# Reading an antibody interface with CyaY, swap by swap

The starting design is an antibody Fv that sits across the β-strands of CyaY, an iron-sulfur cluster assembly protein from Buchnera aphidicola, and reaches into the neighbouring loops.

Target sequence: MKINQSNFNIIYNKILFNIENYLDNFNSKNDIDYENNYQMMIISFSKTNKIIISKQESLKQIWLATRDNGYHFNYQNSNWICNRSKRNFWSILEESFYLQGKEKVNFKKFLK

Starting design: VH: QVQLVQSGAEVKKPGASVKVSCKASGYTFTKHLIHWVRQAPGQGLEWMGYIDPFDGQTKYNEKFRGKATMTSDTSASTAYMELSSLRSDDTAVYYCARQKGYFLYLAYWGQGTTVTVSS VL: DIVMTQSPSTLSASVGDRVTITCKASQDLIFLLAWYQQKPGKAPKLLISDADDLESGVPSRFSGSGSGTEFTLTISSLQPDDFATYFCQQTFDITLTFGQGTKLEIK

In silico complex, binder last:
Amino acid sequence: MKINQSNFNIIYNKILFNIENYLDNFNSKNDIDYENNYQMMIISFSKTNKIIISKQESLKQIWLATRDNGYHFNYQNSNWICNRSKRNFWSILEESFYLQGKEKVNFKKFLK
Amino acid sequence: QVQLVQSGAEVKKPGASVKVSCKASGYTFTKHLIHWVRQAPGQGLEWMGYIDPFDGQTKYNEKFRGKATMTSDTSASTAYMELSSLRSDDTAVYYCARQKGYFLYLAYWGQGTTVTVSS
Amino acid sequence: DIVMTQSPSTLSASVGDRVTITCKASQDLIFLLAWYQQKPGKAPKLLISDADDLESGVPSRFSGSGSGTEFTLTISSLQPDDFATYFCQQTFDITLTFGQGTKLEIK
């Protein structure tokens, strides 16, 4: 499937919905809070320790801001691939939960 | 210590162009966006756009599309912003700025470059 | 673009006064708002991130509050060094936008 303006928002919103559902059912060791207004999701491990997922609609990119890096993802063959590291979105998000949240999450079920 | 050092003040005539430089130090240049912000005399701050030095990707405020051209030279750790077809209302201070970490607040600013356009 | 509206545009106050500057956004920012101080001839200086997080080295008389669409910057006891122009900036969208500024002048 080719990404275009009309399906980008649908695909992006499904990603945020999947993360929200996962976190709602996740038995975390520490408090995890999130805010989701369907343009942006903020995942907070503490007041000053957060991850931000946002869309860049004109670029058809997903942006992920973490404590240690910023990632920009392009859609390639049903995967979201970082333009700098060539790593996929879900793997980077798992790593961010581990490094910042000290939580071991499994997002592999969102890969298809 | 992150530093952004800009080129010096410029006086130009209408119709000319100007290229402002912003030399970065104290961090890995390709890991962070460089933003450009304009401030006309006695006015507020106006975001012009950014460049990603990693691959040269830009985003412009629509107001400055066609007026401003942002580039970078990774070997010199320097970002550039060129203004074309200068008019008197392009007279302003132009800042380069970098985010604190990867969130959209600008903690590091160049000293500003005054561009004066007069006939 | 997200429109940021500051009030007042100019504020006259005396040393020791408590002052409050308001910033309204055209859409919900959650808490993604920054405040800057700018003195004449100088670049802006980041004071507060995430609506209420004071930057290192910023005096504790500065505080921020608010969420959603309305935010405030408060200086609890104005000092001579605080006479400057203050800007809010939304940190929600990469198309960065600033409030028009509030000039804080000595009465």

HC and LC mark the binder's heavy and light chains, each numbered sequentially rather than by an antibody scheme. All structures and changes in binding here come from computation, not measurement.

HC Leu33, HC Tyr50 and LC Ile94 gather around target Trp63, while HC Phe103 lies over target Ile52 and Ala65. LC residues 30 to 32 cover target Met40 and Ile42, and binder aspartates form salt bridges with target Lys47, Lys50 and Arg84. Each candidate is compared with the parent sequence, meaning the best design so far.

## LC Ile30→Val

LC Ile30, in CDR-L1, rests against target Glu35 and Ile42. What happens when it is shortened by one carbon?

Prediction: Computed binding goes down sharply, and isoleucine stays. The candidate cannot be placed reliably on the target, so its contacts are unknown. The extra carbon may be needed to reach target Ile42.

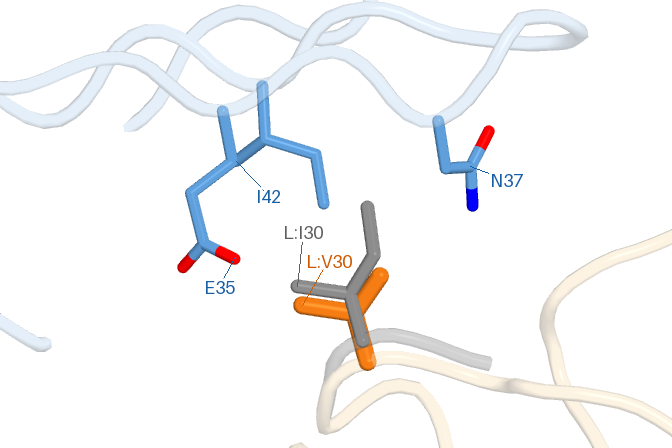
LC Ile30→Val, with the old side chain in gray, the new one in orange, and target Glu35, Asn37 and Ile42 in blue. Each close-up shows one of several predicted models, with close polar atoms joined by dashes; the text follows the consensus of the predictions, so the two can differ.

## LC Ile94→Thr

In CDR-L3, LC Ile94 touches target Gln56 and Trp63. How does threonine, also branched but smaller and polar, compare?

Prediction: This is a far poorer predicted binder and is set aside. No dependable complex emerges, but a hydroxyl is plausibly a poor substitute for hydrocarbon beside the tryptophan ring.

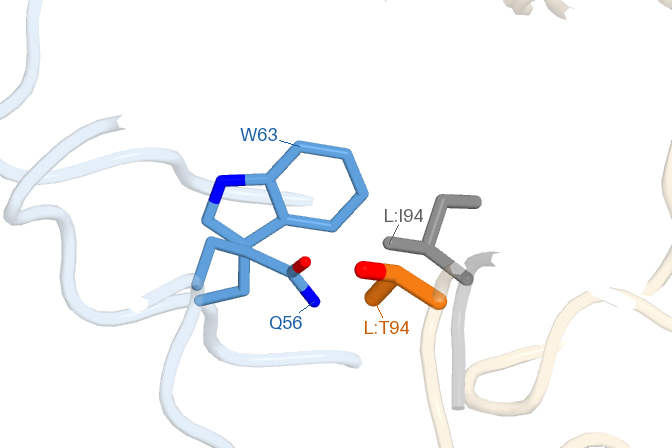
LC Ile94→Thr, overlaid on the parent's pose beside target Gln56 and Trp63.

## HC Phe103→Leu

The ring of HC Phe103, in CDR-H3, contacts target Lys50, Ile52, Ala65 and Thr66. What does an aliphatic side chain do here?

Prediction: The swap is predicted to be very damaging, so phenylalanine remains. The binder's placement becomes uncertain. Hydrophobicity alone seems insufficient, perhaps because a flat ring covers more of the strand surface.

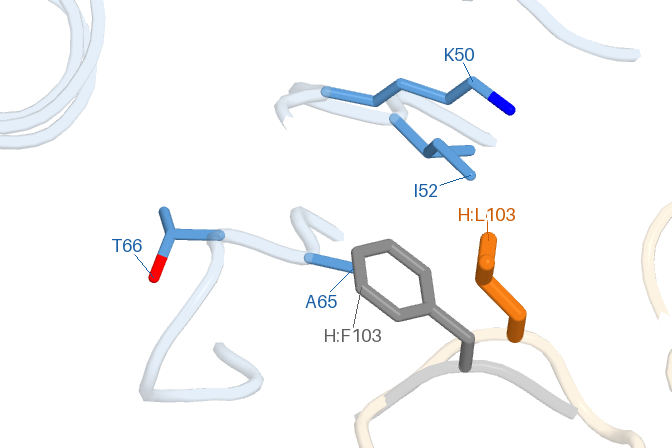
HC Phe103→Leu among target Lys50, Ile52, Ala65 and Thr66.

## HC Gln57→Leu

HC Gln57, in CDR-H2, lies against Leu59 in a target helix. What comes of pairing leucine with leucine?

Prediction: Predicted affinity falls steeply, and the parent sequence stands. With no trustworthy structure, contacts cannot explain the loss, though glutamine's amide may suit a site bordered by polar target Gln61 and Asn83.

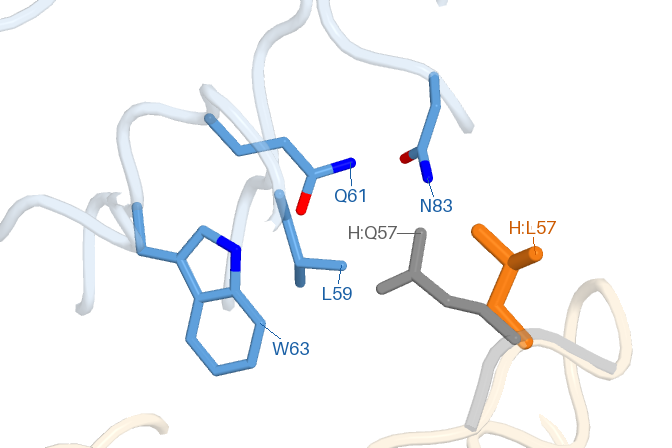
HC Gln57→Leu, overlaid on the parent's pose near target Leu59, Gln61, Trp63 and Asn83.

## LC Phe92→Tyr

LC Phe92, in CDR-L3, meets target Asn37, Gln39 and Met40. What does adding a hydroxyl to its ring do?

Prediction: Computed binding goes up, and this candidate becomes the parent sequence. LC Tyr92 stays against target Met40 and hydrogen-bonds to Asn37, probably satisfying both the greasy and polar sides of this patch. Elsewhere, HC Lys59 loses its hydrogen bond to target Ser58, and LC Ile94 eases away from target Gln56.

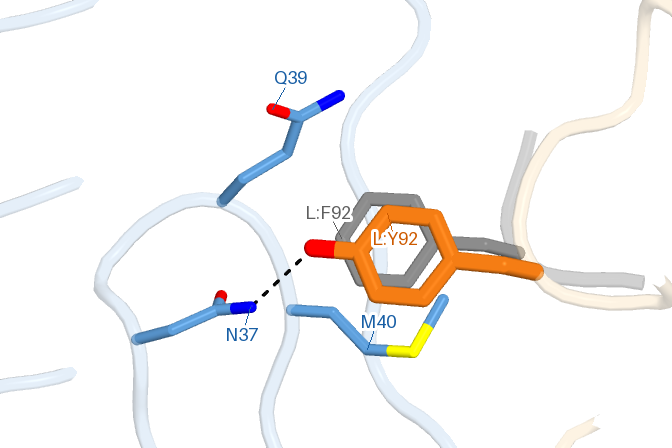
LC Phe92→Tyr beside target Asn37, Gln39 and Met40.

## HC Lys59→Leu

HC Lys59, in CDR-H2, now only grazes target Gln56 and Ser58. How does an uncharged leucine fare?

Prediction: It outperforms lysine in silico and is carried forward. Leucine brushes the same residues just as lightly, so the contacts do not explain the gain. Removing a charge with no partner at the interface rim is one possibility.

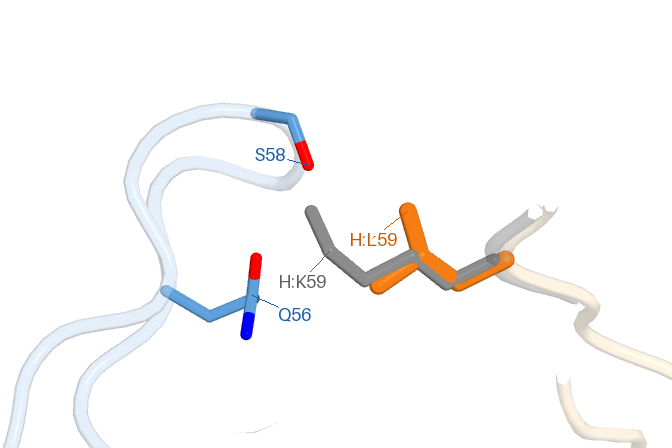
HC Lys59→Leu near target Gln56 and Ser58.

## LC Ile94→Pro

LC Ile94 still leans on target Trp63, with a less consistent contact to Gln56. What follows when proline takes its place?

Prediction: Predicted affinity falls a long way, and the swap is dropped. Proline touches target Trp63 but not Gln56, while HC Asp55 and HC Gln57 gain hydrogen bonds to target Asn83 and Gln61, respectively. Taken with threonine, this suggests a need for isoleucine's larger nonpolar side chain, although proline may also distort the loop.

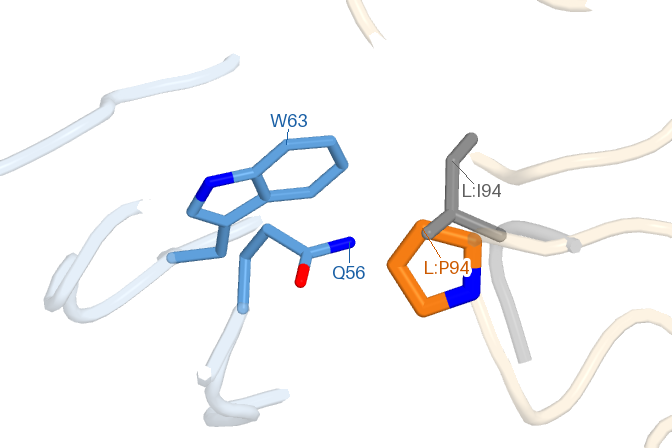
LC Ile94→Pro with target Gln56 and Trp63.

## HC Leu33→Phe and HC Tyr102→Gly

HC Leu33, in CDR-H1, touches target Trp63, and HC Tyr102, in CDR-H3, lies along target Asp68, Asn69 and Gly70. What is the effect of adding one ring and removing another?

Prediction: The pair is predicted to be advantageous, and both swaps enter the parent sequence. HC Phe33 reaches target His72 as well as Trp63, and HC Gly102 forms backbone-to-backbone hydrogen bonds with target Thr66 and Asn69. HC Phe103 also picks up target Arg67, and HC Asp55 bonds to target Asn83. Glycine may let the loop settle closer while phenylalanine fills more space, but neither swap can be credited alone.

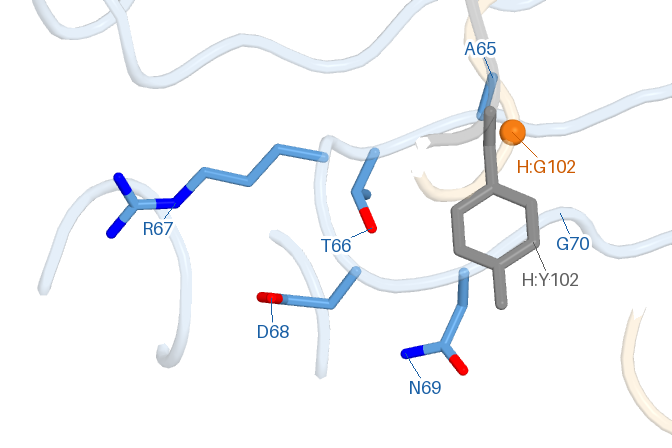
HC Tyr102→Gly alongside target residues Ala65 through Gly70.

## HC Gly102→Val

HC Gly102 meets target Thr66 and Asn69 through its main chain. How does the candidate do with valine there?

Prediction: It underperforms badly in silico, with no well-defined binding arrangement, and glycine is kept. Size is unlikely to be the whole reason, since tyrosine fits in earlier designs. Valine's branching next to the backbone may hinder the close approach those hydrogen bonds need.

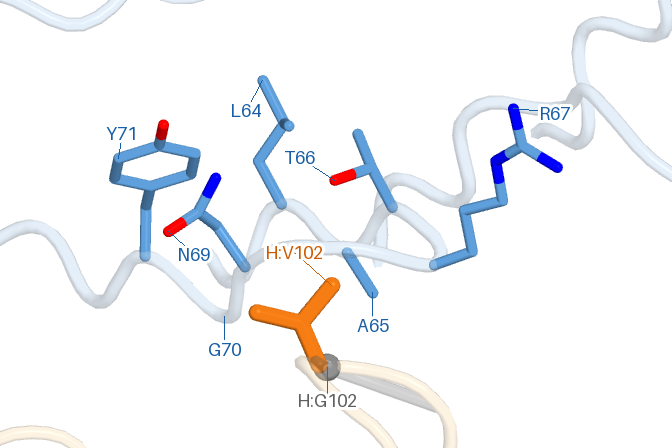
HC Gly102→Val, overlaid on the parent's pose near target Ala65, Thr66, Asn69 and Gly70.

## HC Gly101→Tyr and LC Leu32→Thr

HC Gly101, in CDR-H3, skims target residues Thr66 through Gly70, while LC Leu32, in CDR-L1, presses on target Met40 and Ile42. What if the first grows and the second turns polar?

Prediction: Computed binding goes down severely, and neither swap is retained. The modelled complex is too uncertain to read. Tyrosine could crowd the loop, threonine could weaken a hydrophobic contact, or both.

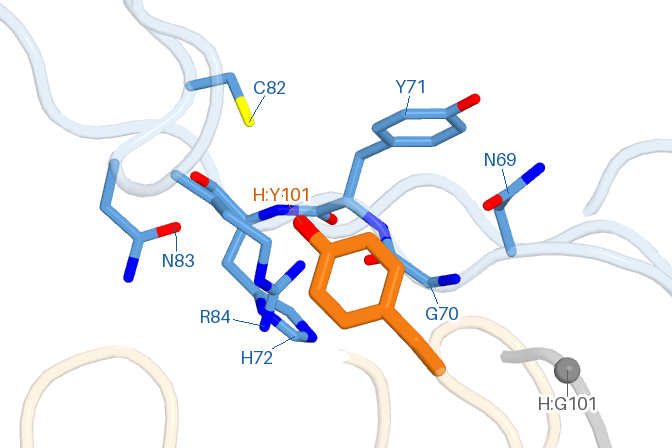
HC Gly101→Tyr, overlaid on the parent's pose near target Asn69, Gly70, His72 and Arg84.

## HC Phe33→Glu and HC Gly101→Asn

HC Phe33 spans target Trp63 and His72, and HC Gly101 lightly touches the stretch around target Arg67. How do two polar replacements perform?

Prediction: They make a much poorer predicted binder, leaving the parent sequence unchanged. HC Glu33 contacts and hydrogen-bonds to target His72 and forms a salt bridge with Arg84, but leaves Trp63. HC Asn101 meets target Arg67 as HC Phe103 loses it, and HC Gly102 loses its bond to target Asn69. The new polar contacts apparently cannot repay the lost packing and backbone pairing, though each swap's share is unknown.

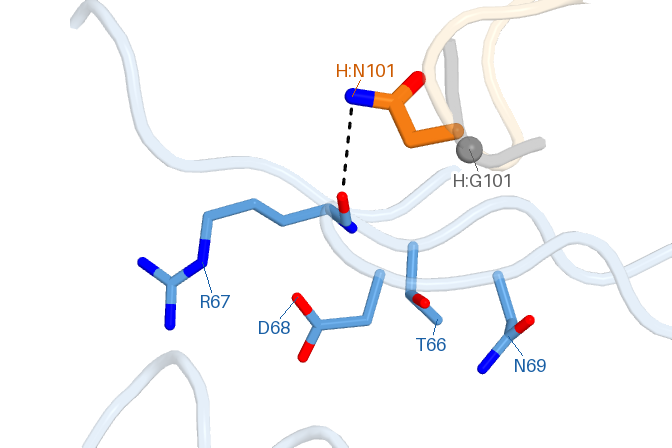
HC Gly101→Asn beside target Thr66, Arg67, Asp68 and Asn69.

## HC Phe103→Pro

HC Phe103 now covers target Lys50, Ile52, Ala65, Thr66 and Arg67. What does proline's compact ring do in its place?

Prediction: Predicted affinity falls drastically, and the candidate is discarded. Proline holds only target Ala65. HC Gly102 loses its bond to target Asn69, and HC Gln57 and LC Leu32 part from target Leu59 and Ile42. Like the leucine result, this points to the aromatic ring as an anchor.

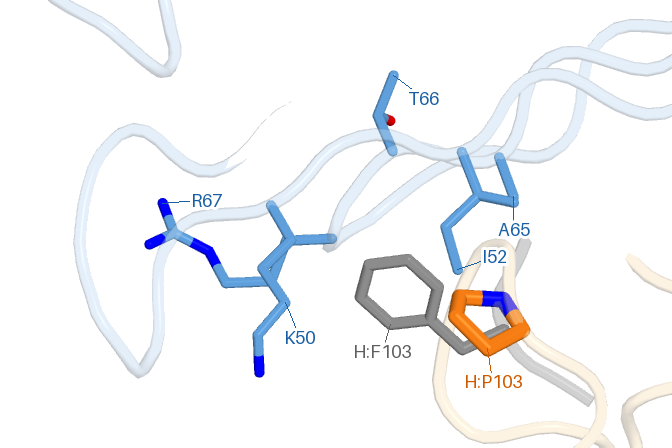
HC Phe103→Pro among target Lys50, Ile52, Ala65, Thr66 and Arg67.

## LC Asp50→Trp

LC Asp50, in CDR-L2, forms a salt bridge with target Lys50. What results from trading its charge for a large aromatic group?

Prediction: Computed binding is about level, so the parent sequence keeps aspartate. Tryptophan lies against target Lys50 and Ile52, while HC Gln57 loses touch with target Leu59. The new packing seems to roughly offset what is given up.

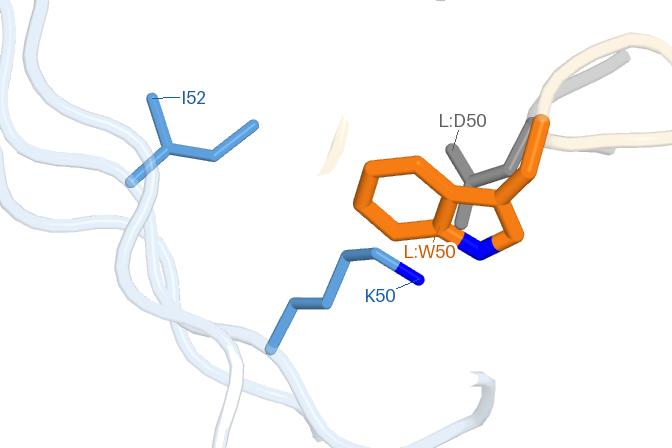
LC Asp50→Trp next to target Lys50 and Ile52.

## LC Tyr92→Gly

LC Tyr92 hydrogen-bonds to target Asn37 and rests on Met40. What happens without its side chain?

Prediction: The candidate underperforms in silico, and tyrosine stays. Glycine scarcely reaches target Asn37, Gln39 or Met40, and HC Gly102 loses its bond to target Asn69. LC Ile30 gains contact with target Asn37 and HC Gln57 bonds to target Gln61, but these apparently do not replace the ring and hydroxyl.

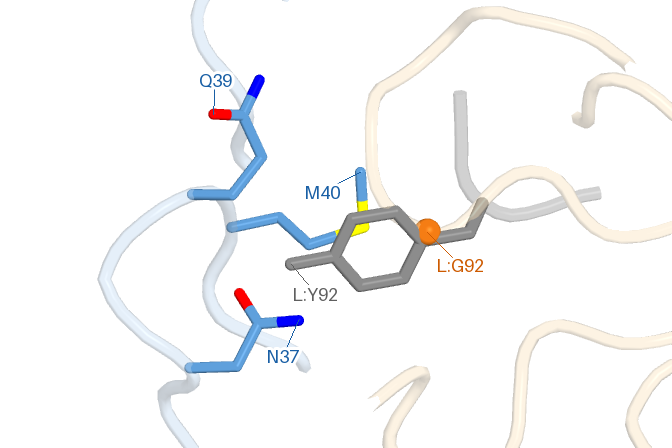
LC Tyr92→Gly near target Asn37, Gln39 and Met40.

## HC Phe103→Tyr and LC Thr95→Phe

HC Phe103 occupies the patch around target Ile52 and Ala65, whereas LC Thr95, in CDR-L3, has no lasting target contact. What do an added hydroxyl and an added ring bring?

Prediction: The pair is predicted to be tolerated, with no clear gain, and is not adopted. HC Tyr103 keeps most of the packing and hydrogen-bonds to target Gln100 and the backbone of target Lys50 and Arg67. LC Phe95 finds no steady partner. LC Asp53 gains contact with target Thr48, while HC Gln57 leaves target Leu59. The new bonds may only repay the cost of taking the hydroxyl out of water, though the two swaps could also offset each other.

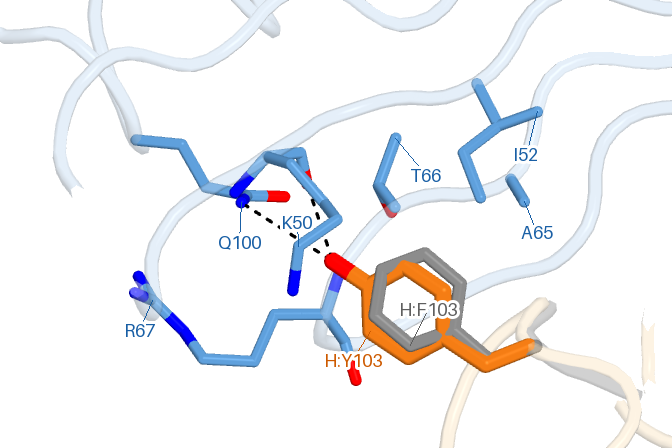
HC Phe103→Tyr with target Lys50, Ile52, Ala65, Thr66, Arg67 and Gln100.

## The resulting design

The best design overall carries LC Phe92→Tyr, HC Lys59→Leu, HC Leu33→Phe and HC Tyr102→Gly. It is a far better predicted binder than the start, and its interface is modelled with confidence.

Final sequence: VH: QVQLVQSGAEVKKPGASVKVSCKASGYTFTKHFIHWVRQAPGQGLEWMGYIDPFDGQTLYNEKFRGKATMTSDTSASTAYMELSSLRSDDTAVYYCARQKGGFLYLAYWGQGTTVTVSS VL: DIVMTQSPSTLSASVGDRVTITCKASQDLIFLLAWYQQKPGKAPKLLISDADDLESGVPSRFSGSGSGTEFTLTISSLQPDDFATYFCQQTYDITLTFGQGTKLEIK

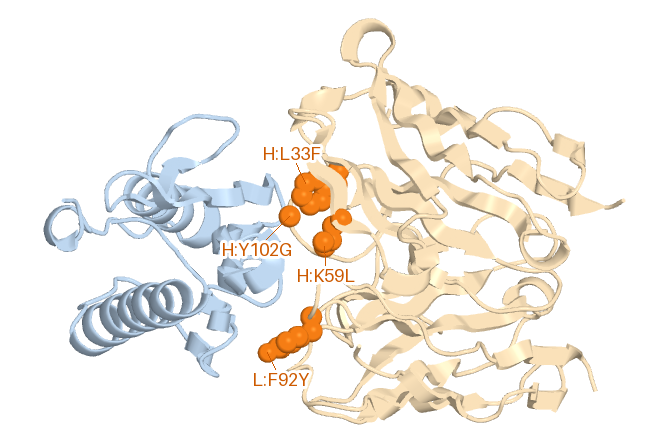
The whole final complex, with the target in pale blue, the binder in pale orange and the side chains that differ from the start as orange spheres.

## What CyaY wants from a binder

The predictions favor hydrophobic cover across the target's strands. That means an aromatic ring at HC 103 over target Ile52 and Ala65, isoleucine at LC 30 against target Ile42, and isoleucine at LC 94 against target Trp63. They also favor, as a pair, HC Phe33 spanning target Trp63 and His72 and HC Gly102 bonding to the target backbone.

Around this core, the preferred residues are tyrosine at LC 92 for target Asn37 and Met40, glutamine over leucine at HC 57, and leucine over lysine at HC 59. LC 50 can meet target Lys50 with either an acid or a large ring.

The predictions argue against trimming the core side chains, putting proline at HC 103 or LC 94, or placing valine at HC 102. HC Gly101 and LC Leu32 are safest kept, although they are changed only in paired swaps. Extra hydrogen bonds or salt bridges are not expected to make up for lost core packing.